# Minibinder mutations against a Clostridia four helix bundle protein

The target was a four helix bundle protein from Clostridia.

Target sequence: MKPSPLRDKSASFAKSIILATRAMRENHIESALTNQLLRCGTSVGANIHEAQFAQGGRDFVAKLDISLKECNECEYWLNLLKETDSIAESDYKDLMNQCTELRRMLLSSINTMKSKDSQ

Starting binder sequence: SDDGDFTDEDWERIEDIFIMILVYLELVGDPDGLVDAFDEFHPGDFTDEEKEELKRLLKEAKENEDEELAMKIAKIILRILKRPR

The two are predicted to dock like this:
């Protein structure tokens, strides 16, 4: 399996999040809920963008770790929105697929760099 | 390069290292920095000669956008990390 560019996929995810939250607002879903998804979904890419300017390995991992946490938050909101019929099923499936792919790439990079069991 | 003795777990680790190489070169674009990052997280595992060779190979992989070479580098790194101390 060949990896896809992390920058491009996180930008695509952010665009998909923006479009999905607009569709939700057009269907009168509460702005407080749509804003939560919008914030975490665009923050994934923002922190990946900041990793480009990392000073050393520790800083690089810290930025990717923030993006990973934002992916986990996106998953929480996406599942809640699906459970409440607040998001179109096609948008839910698309965003979850993109989020899962981003999480896998982020976790692979973080795990490769971190020592898990030794000091 | 002899791939025949890699276990399924080894291949998972190789994939992780390969993804890390591509992600780091895409985002930061600094082959020397990538080797230094591996050294920082795996102190004592790399000789100076190995680090210099990895830097040369990563520069070549980046300049030529050579994913096959990046995969070869990931295998080299795994063999170094698996080496008895």
């Amino acid at each position: 399996m060949k990896p896809s560019p992390l920058r491009d996929k996180s930008a695509s995810f952010a665009k998909s999040i923006i479009l999905a939250t607009r569709a939700m607002r057009e269907n009168h879903i509460e702005s407080a809920l749509t804003n939560q998804l919008l914030r975490c979904g665009t923050s994934v890419g923002a922190n990946i963008h900041e990793a480009q300017f990392a000073q050393g390995g520790r800083d690089f991992v810290a930025k990717l770790d923030i993006s990973l946490k934002e992916c986990n938050e996106c998953e929480y909101w996406l599942n809640l929105l699906k459970e409440t019929d607040s998001i179109a099923e096609s948008d839910y499936k698309d965003l979850m697929n993109q989020c899962t792919e981003l999480r896998r790439m982020l976790l692979s990079s973080i795990n490769t760099m971190k020592s898990k069991d030794s000091q | 390069s002899d791939d025949g003795d890699f276990t399924d777990e080894d291949w998972e680790r190789i994939e992780d290292i390969f993804i890390m190489i591509l992600v780091y070169l895409e985002l930061v674009g600094d082959p020397d920095g990538l080797v230094d990052a591996f050294d920082e997280f795996h102190p004592g595992d790399f000789t100076d000669e190995e680090k210099e060779e990895l830097k040369r190979l990563l520069k070549e992989a980046k300049e030529n956008e050579d994913e096959e070479l990046a995969m070869k580098i990931a295998k080299i790194i795994l063999r170094i990390l698996k080496r008895p101390r």

All structures and effects on binding described here were computed predictions, not laboratory measurements.

## Helix 1 and the loop after helix 2

The first variant combined p.Asp16Glu, p.Met20Gln and p.Tyr24Met on binder helix 1. In the starting design, the initial reference, Asp16 hydrogen-bonded to target Ser108 and Thr112, Met20 lay against target Phe60, Ser109, Thr112 and Met113, and Tyr24 also met Phe60. Given these mutations, the binder was predicted to bind far worse. It could not be placed reliably on the target. Weaker hydrophobic packing around target Phe60 may have contributed, but no single mutation could be blamed.

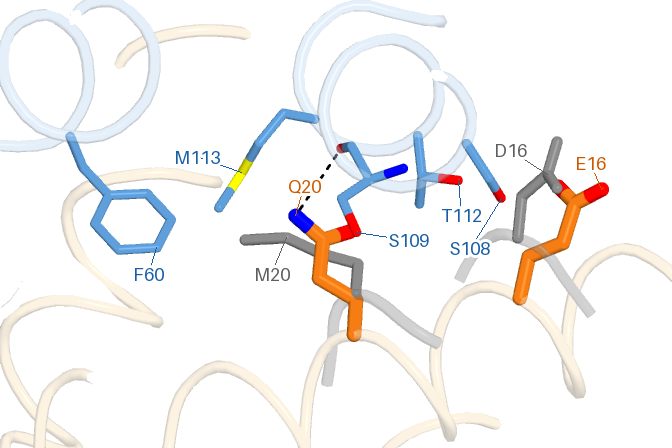
Binder p.Met20Gln and p.Asp16Glu, with old side chains gray, new ones orange, and target Phe60, Ser108, Ser109, Thr112 and Met113 blue. Each close-up shows one of several predicted models, with close polar atoms joined by dashes; the text follows the consensus of the predictions, so the two can differ.

Next, p.Glu26Leu replaced a helix 1 glutamate that touched target Pro5 and hydrogen-bonded to the backbone of target Leu6 and Arg7. In this variant, modelled binding was far weaker than in the reference. No dependable complex emerged. Backbone amides at the start of a helix favor hydrogen-bond acceptors, and leucine's side chain has none, which probably explained the loss.

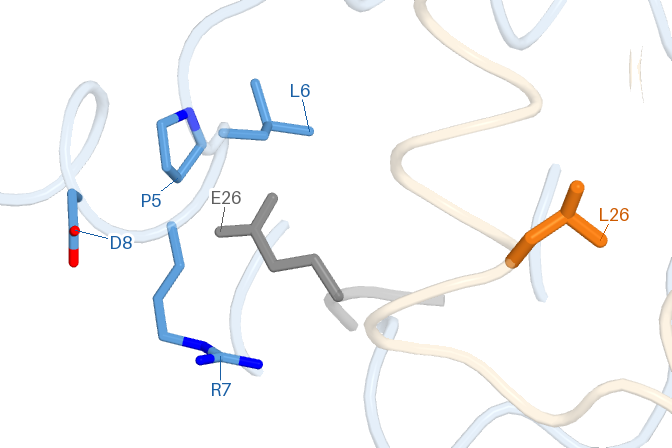
Binder p.Glu26Leu, overlaid on the reference pose, beside target Pro5, Leu6, Arg7 and Asp8.

In the loop after binder helix 2, p.His42Phe changed a residue that hydrogen-bonded to the backbone of target Thr112. Swapping in phenylalanine made the design a far stronger predicted binder, and it became the reference. The ring rested on target Met113 and Lys114, while binder Glu40 gained a hydrogen bond to the target Gly57 backbone. Covering these side chains' nonpolar portions apparently outweighed losing the histidine's bond and some packing by binder Ala37 and Phe41.

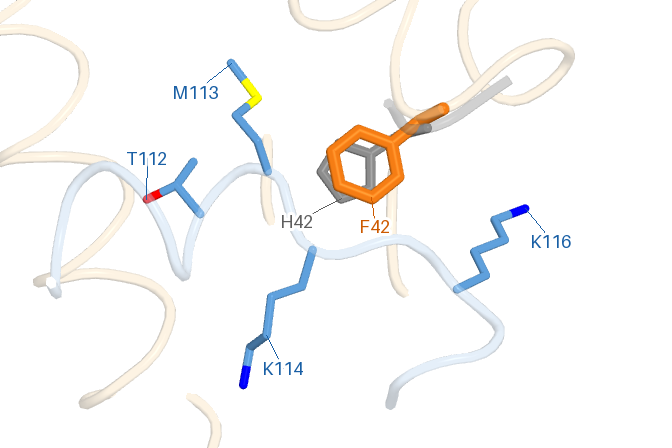
Binder p.His42Phe with target Thr112, Met113, Lys114 and Lys116.

The mutation p.Met20Leu altered the binder methionine seated against target Phe60, Ser109, Thr112 and Met113. Predicted binding stayed put, and the reference was kept. Leucine no longer reached Phe60 but retained the other partners, suggesting that a shorter hydrophobic side chain sufficed.

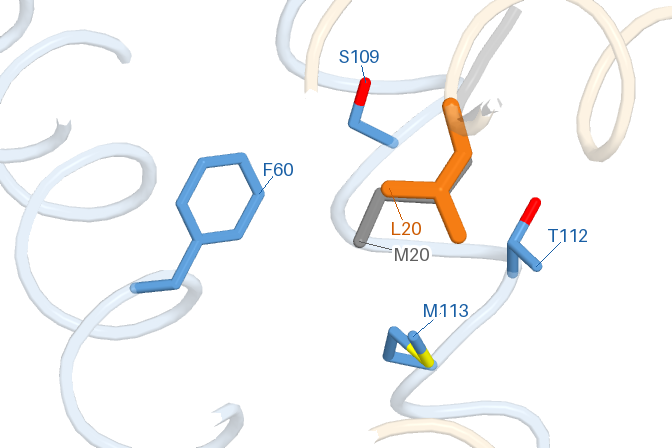
Binder p.Met20Leu with target Phe60, Ser109, Thr112 and Met113.

With p.Glu26Asp, the binder side chain that now hydrogen-bonded to target Ser4 and the backbone of Leu6 and Arg7 was shortened. For this variant, computed affinity stayed about level, so Glu26 remained. Aspartate lost most of those contacts but formed a salt bridge with target Arg7, which may have compensated.

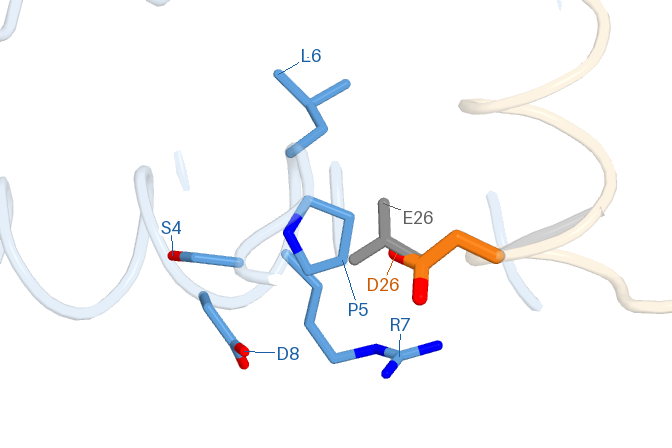
Binder p.Glu26Asp beside the target stretch from Ser4 to Asp8.

Another variant joined p.Asp16Leu, p.Ile17Gln and p.Glu26Met. Binder Asp16 had hydrogen-bonded to target Ser108, Ile17 had leaned on target Thr112, and Glu26 had engaged target Ser4 through Arg7. With this set, the binder was expected to bind far worse, and no trustworthy arrangement of the two proteins was found. Removing a polar group at position 26 echoed p.Glu26Leu, although the other mutations could also have hurt.

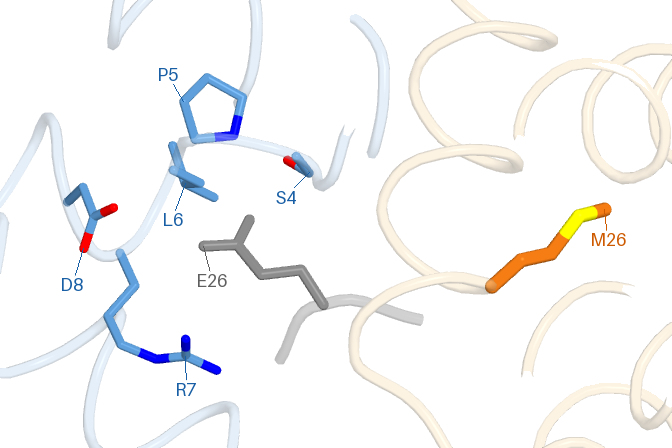
Binder p.Glu26Met, overlaid on the reference pose, near target Ser4 through Asp8.

## The interface margin early in helix 1

The mutation p.Trp11Leu replaced a binder tryptophan with no consistent target contact. In this variant, predicted binding was about as strong as in the reference, which was retained. Leucine made no lasting contact either, so the position probably lay outside the binding surface.

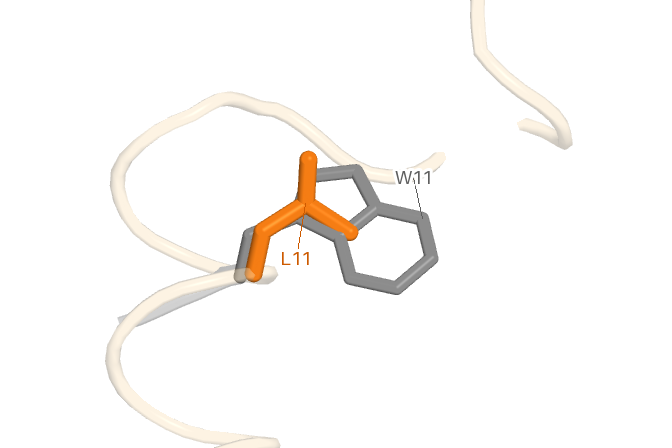
Binder p.Trp11Leu, with no target residue near enough to be drawn.

Nearby, p.Arg13Ser changed another binder residue without a regular partner on the target. Swapping in serine gave a stronger predicted binder, which became the reference. Serine only grazed target Thr112. Elsewhere, binder Asp16 gained a hydrogen bond to target Asn111, Val23 reached target Ser109 and Phe41 reached target Asp117, while Asp16 and Ile17 lost backbone hydrogen bonds to target Thr112. The benefit may therefore have been indirect, through a small shift in how the binder sat.

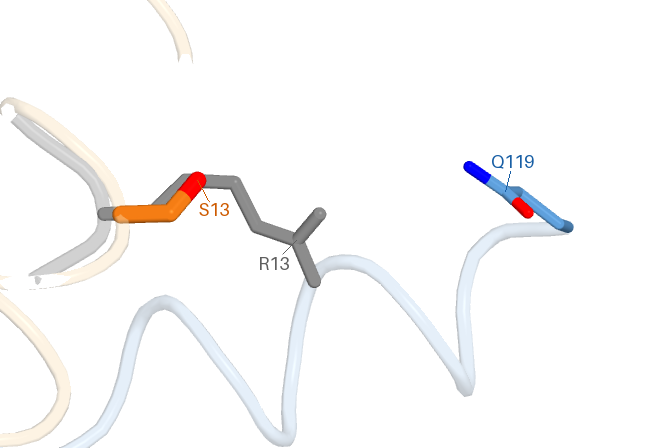
Binder p.Arg13Ser with target Gln119.

## Helices 1 and 2 across the target face

On binder helix 2, p.Phe41Leu replaced a ring that spanned target Gly57, Arg58, Val61, Met113 and Asp117. Modelled binding went down sharply. Leucine missed Val61 and Asp117, binder Phe38 came away from target Met113, and helix 1 contacts rearranged. The smaller side chain seemed unable to bridge the two target helices as fully.

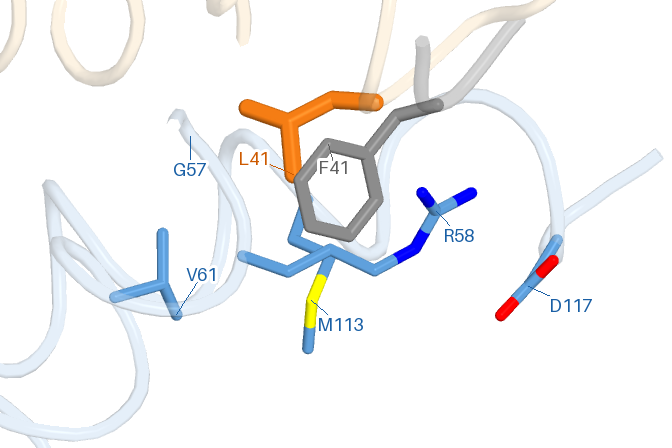
Binder p.Phe41Leu with target Gly57, Arg58, Val61, Met113 and Asp117.

The next variant carried p.Phe18Tyr, p.Met20Leu and p.Ala37Met. In the reference, binder Phe18 had no stable target contact, Met20 touched target Ser109 and Met113, and Ala37 on helix 2 just brushed target Gly57 and Met113. For this variant, predicted affinity rose, and all three mutations entered the reference. Tyr18 stayed unengaged and Leu20 kept the same partners, whereas Met37 settled against target Gly57, Phe60 and Met113. Filling space beside this hydrophobic patch was a plausible reason, although p.Ala37Met was never tested alone.

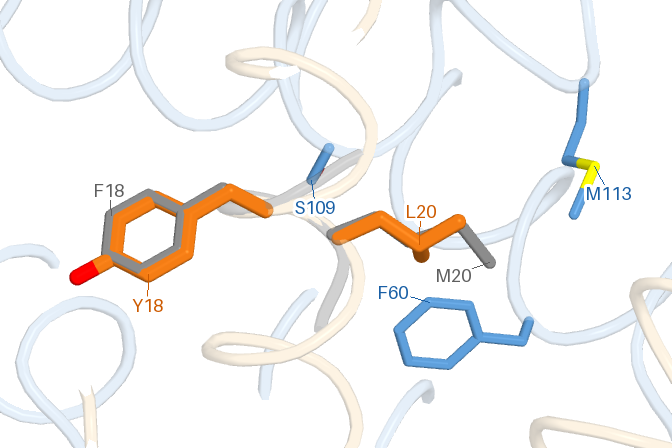
Binder p.Met20Leu and p.Phe18Tyr with target Phe60, Ser109 and Met113.

The mutation p.Glu40Trp replaced a helix 2 glutamate that lay along target Arg58 and formed a salt bridge with it. Given tryptophan, the binder was predicted to bind worse. The ring still touched Arg58, but that packing apparently could not make up for the missing charge pair.

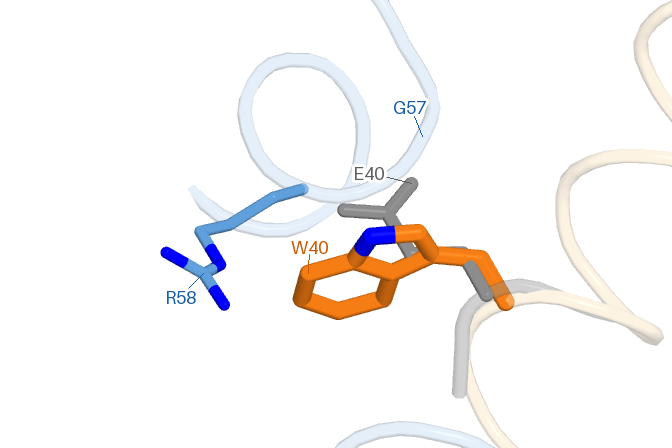
Binder p.Glu40Trp with target Gly57 and Arg58.

Back on helix 1, p.Glu26Gln changed a binder residue that by now rested on target Ser4 and Pro5. In this variant, computed binding roughly matched the reference, which stayed in place. Glutamine kept the Ser4 contact and made a backbone hydrogen bond to target Arg7, while binder Leu27 lost touch with target Phe60. Taken with the leucine and aspartate results, this suggested that polarity mattered more here than charge.

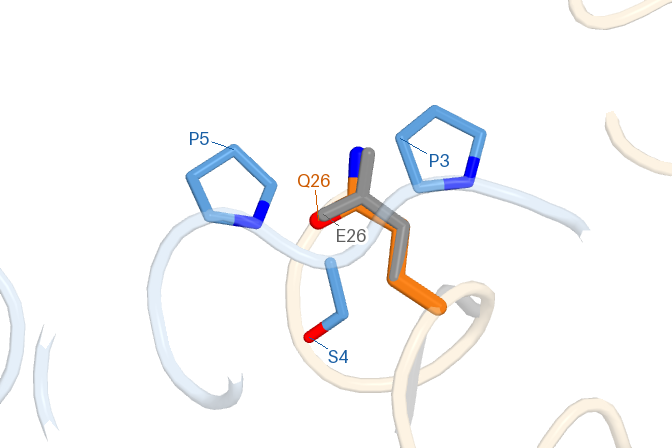
Binder p.Glu26Gln with target Pro3, Ser4 and Pro5.

The mutations p.Leu20Phe, p.Tyr24Phe and p.Phe41Tyr came together. Binder Leu20 had contacted target Ser109 and Met113, Tyr24 had met target Phe60, and Phe41 had covered target Gly57, Arg58, Met113 and Asp117. Swapping in all three left a weaker predicted binder. Phe20 now joined Phe24 against target Phe60, Tyr41 traded target Gly57 for Lys116, and binder Phe42 lost target Met113. Extra bulk may have crowded the side chains around that methionine, but the individual effects could not be separated.

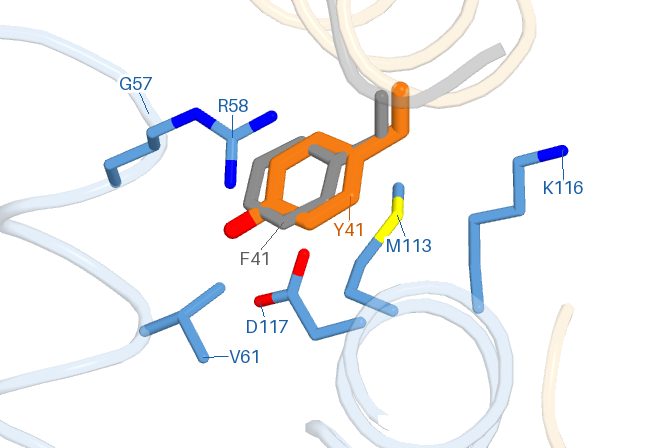
Binder p.Phe41Tyr with target Gly57, Arg58, Val61, Met113, Lys116 and Asp117.

## The charged rim and the Met113 patch

With p.Glu40Tyr, another aromatic residue replaced the binder's salt-bridge partner for target Arg58. Predicted binding went down steeply. Tyrosine lay against Arg58 without the ionic bond, binder Ile19 and Val23 lost target Ser109, and Phe41 lost target Asp117. As with tryptophan, the missing negative charge was a likely cause, here perhaps compounded by looser packing elsewhere.

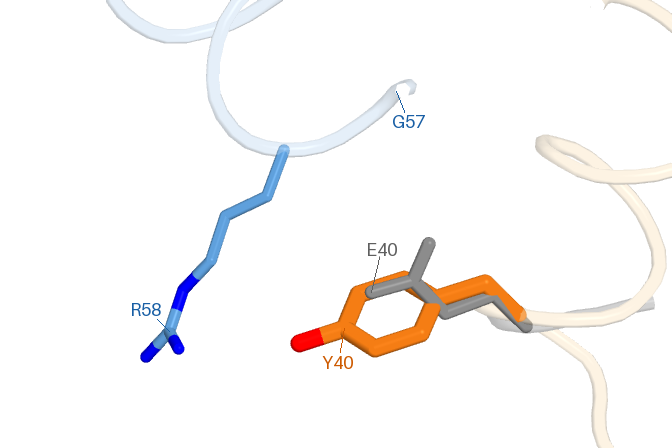
Binder p.Glu40Tyr with target Gly57 and Arg58.

In a binder loop, p.Glu65Gln neutralized a glutamate that formed a salt bridge with target Lys2. For this variant, modelled affinity stayed about level, and Glu65 was kept. Glutamine made only glancing contact with Lys2. That bridge thus seemed to contribute little, perhaps because chain ends tend to be mobile and exposed to water.

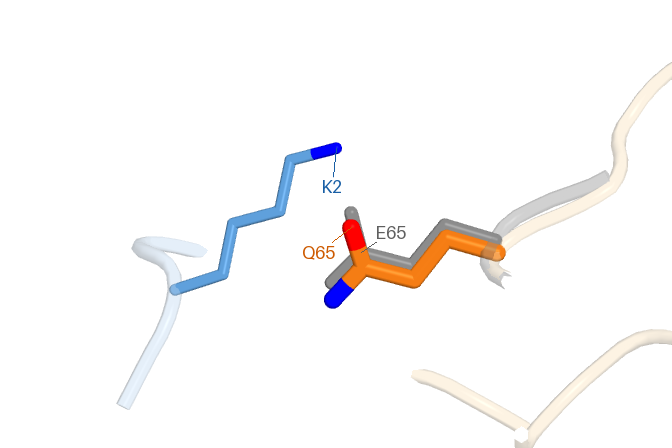
Binder p.Glu65Gln with target Lys2.

The mutation p.Met37Lys changed the helix 2 residue nestled against target Gly57, Phe60 and Met113. With lysine there, the binder was expected to bind far worse. Its position on the target became uncertain, so no new contacts could be assigned. Lysine is similar to methionine in length, but burying its charge against a nonpolar patch was probably costly.

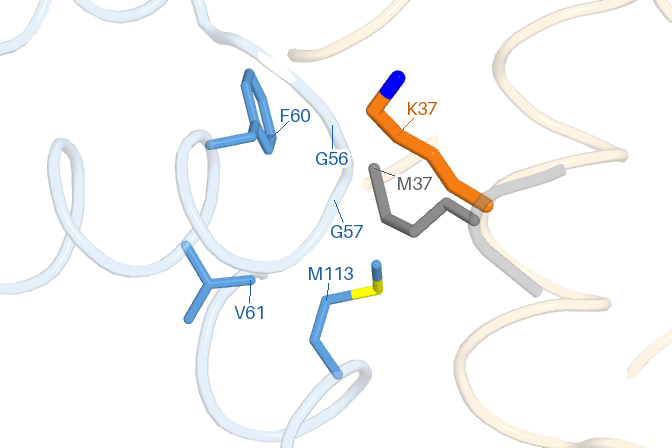
Binder p.Met37Lys with target Gly56, Gly57, Phe60, Val61 and Met113.

The reversion p.Phe42His restored the binder's original loop residue where phenylalanine lay over target Thr112, Met113 and Lys116. In this variant, predicted binding was weaker than in the reference. Histidine regained its hydrogen bond to the Thr112 backbone but gave up the packing, and binder Ile19, Val23 and Phe41 also lost contacts. This supported the inference that the site preferred nonpolar coverage to that hydrogen bond.

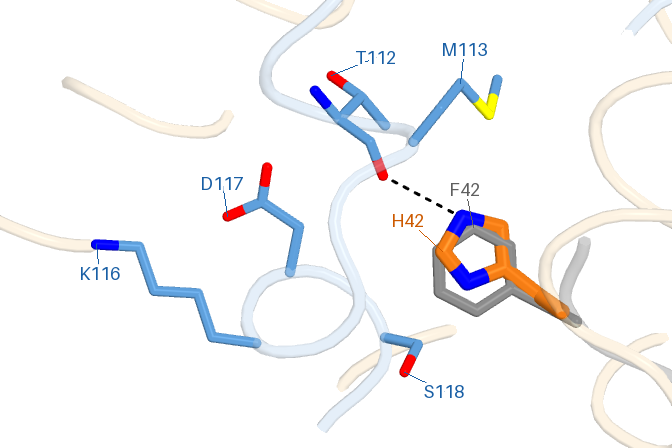
Binder p.Phe42His with target Thr112, Met113, Lys116, Asp117 and Ser118.

The mutation p.Glu40Asp shortened the acidic binder side chain paired with target Arg58. Swapping in aspartate left an about equally good predicted binder, and the reference was unchanged. Aspartate preserved the salt bridge without lying along the arginine. Since the aromatic replacements had done the opposite and fared worse, charge appeared to be what counted at this position.

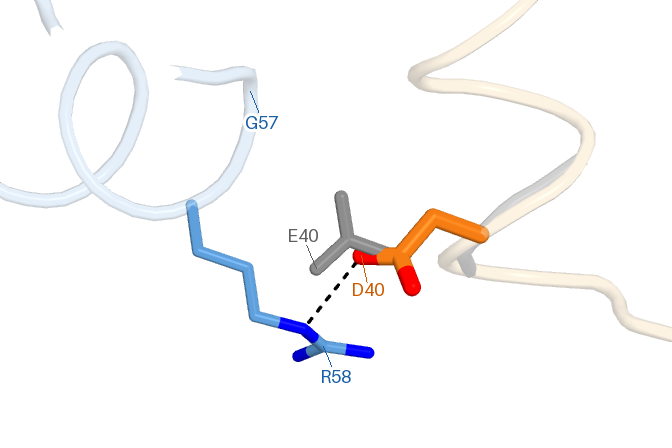
Binder p.Glu40Asp with target Gly57 and Arg58.

## The whole interface

The best design overall carried p.Arg13Ser, p.Phe18Tyr, p.Met20Leu, p.Ala37Met and p.His42Phe. It was predicted to bind far better than the starting design, with a confidently modelled interface.

Final binder sequence: SDDGDFTDEDWESIEDIYILILVYLELVGDPDGLVDMFDEFFPGDFTDEEKEELKRLLKEAKENEDEELAMKIAKIILRILKRPR

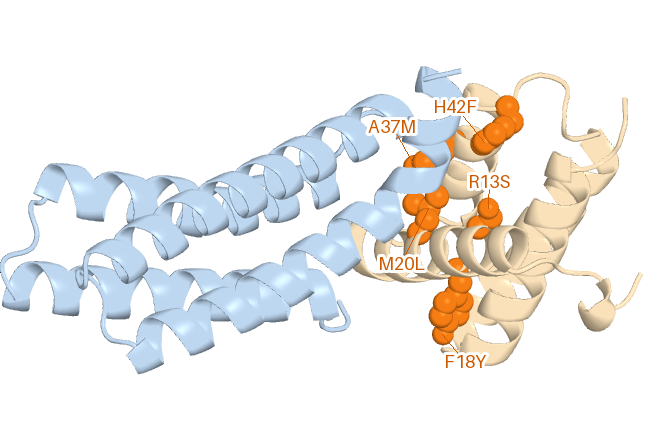
The final complex, with the target pale blue, the binder pale orange and the side chains that differ from the start as orange spheres.

The predictions favored a hydrophobic binder surface around target Phe60 and Met113. Its best-supported parts were phenylalanines at binder positions 41 and 42, alongside leucine or methionine at 20 and, on less direct evidence, methionine at 37. Binder Ile17, Ile19, Val23, Tyr24, Leu27, Val28 and Phe38 extended the modelled packing, and Asp16 hydrogen-bonded to target Ser108 and Asn111, though none of these was mutated alone.

Around that core, the predictions favored an acidic residue at binder position 40 facing target Arg58, and glutamate, aspartate or glutamine at 26, near the start of the target's first helix. Serine was preferred to arginine at binder position 13, while 11 and 65 tolerated the mutations tried. The binder changes to avoid, by these predictions, were leucine at 26 or 41, lysine at 37, an aromatic residue at 40 and histidine at 42.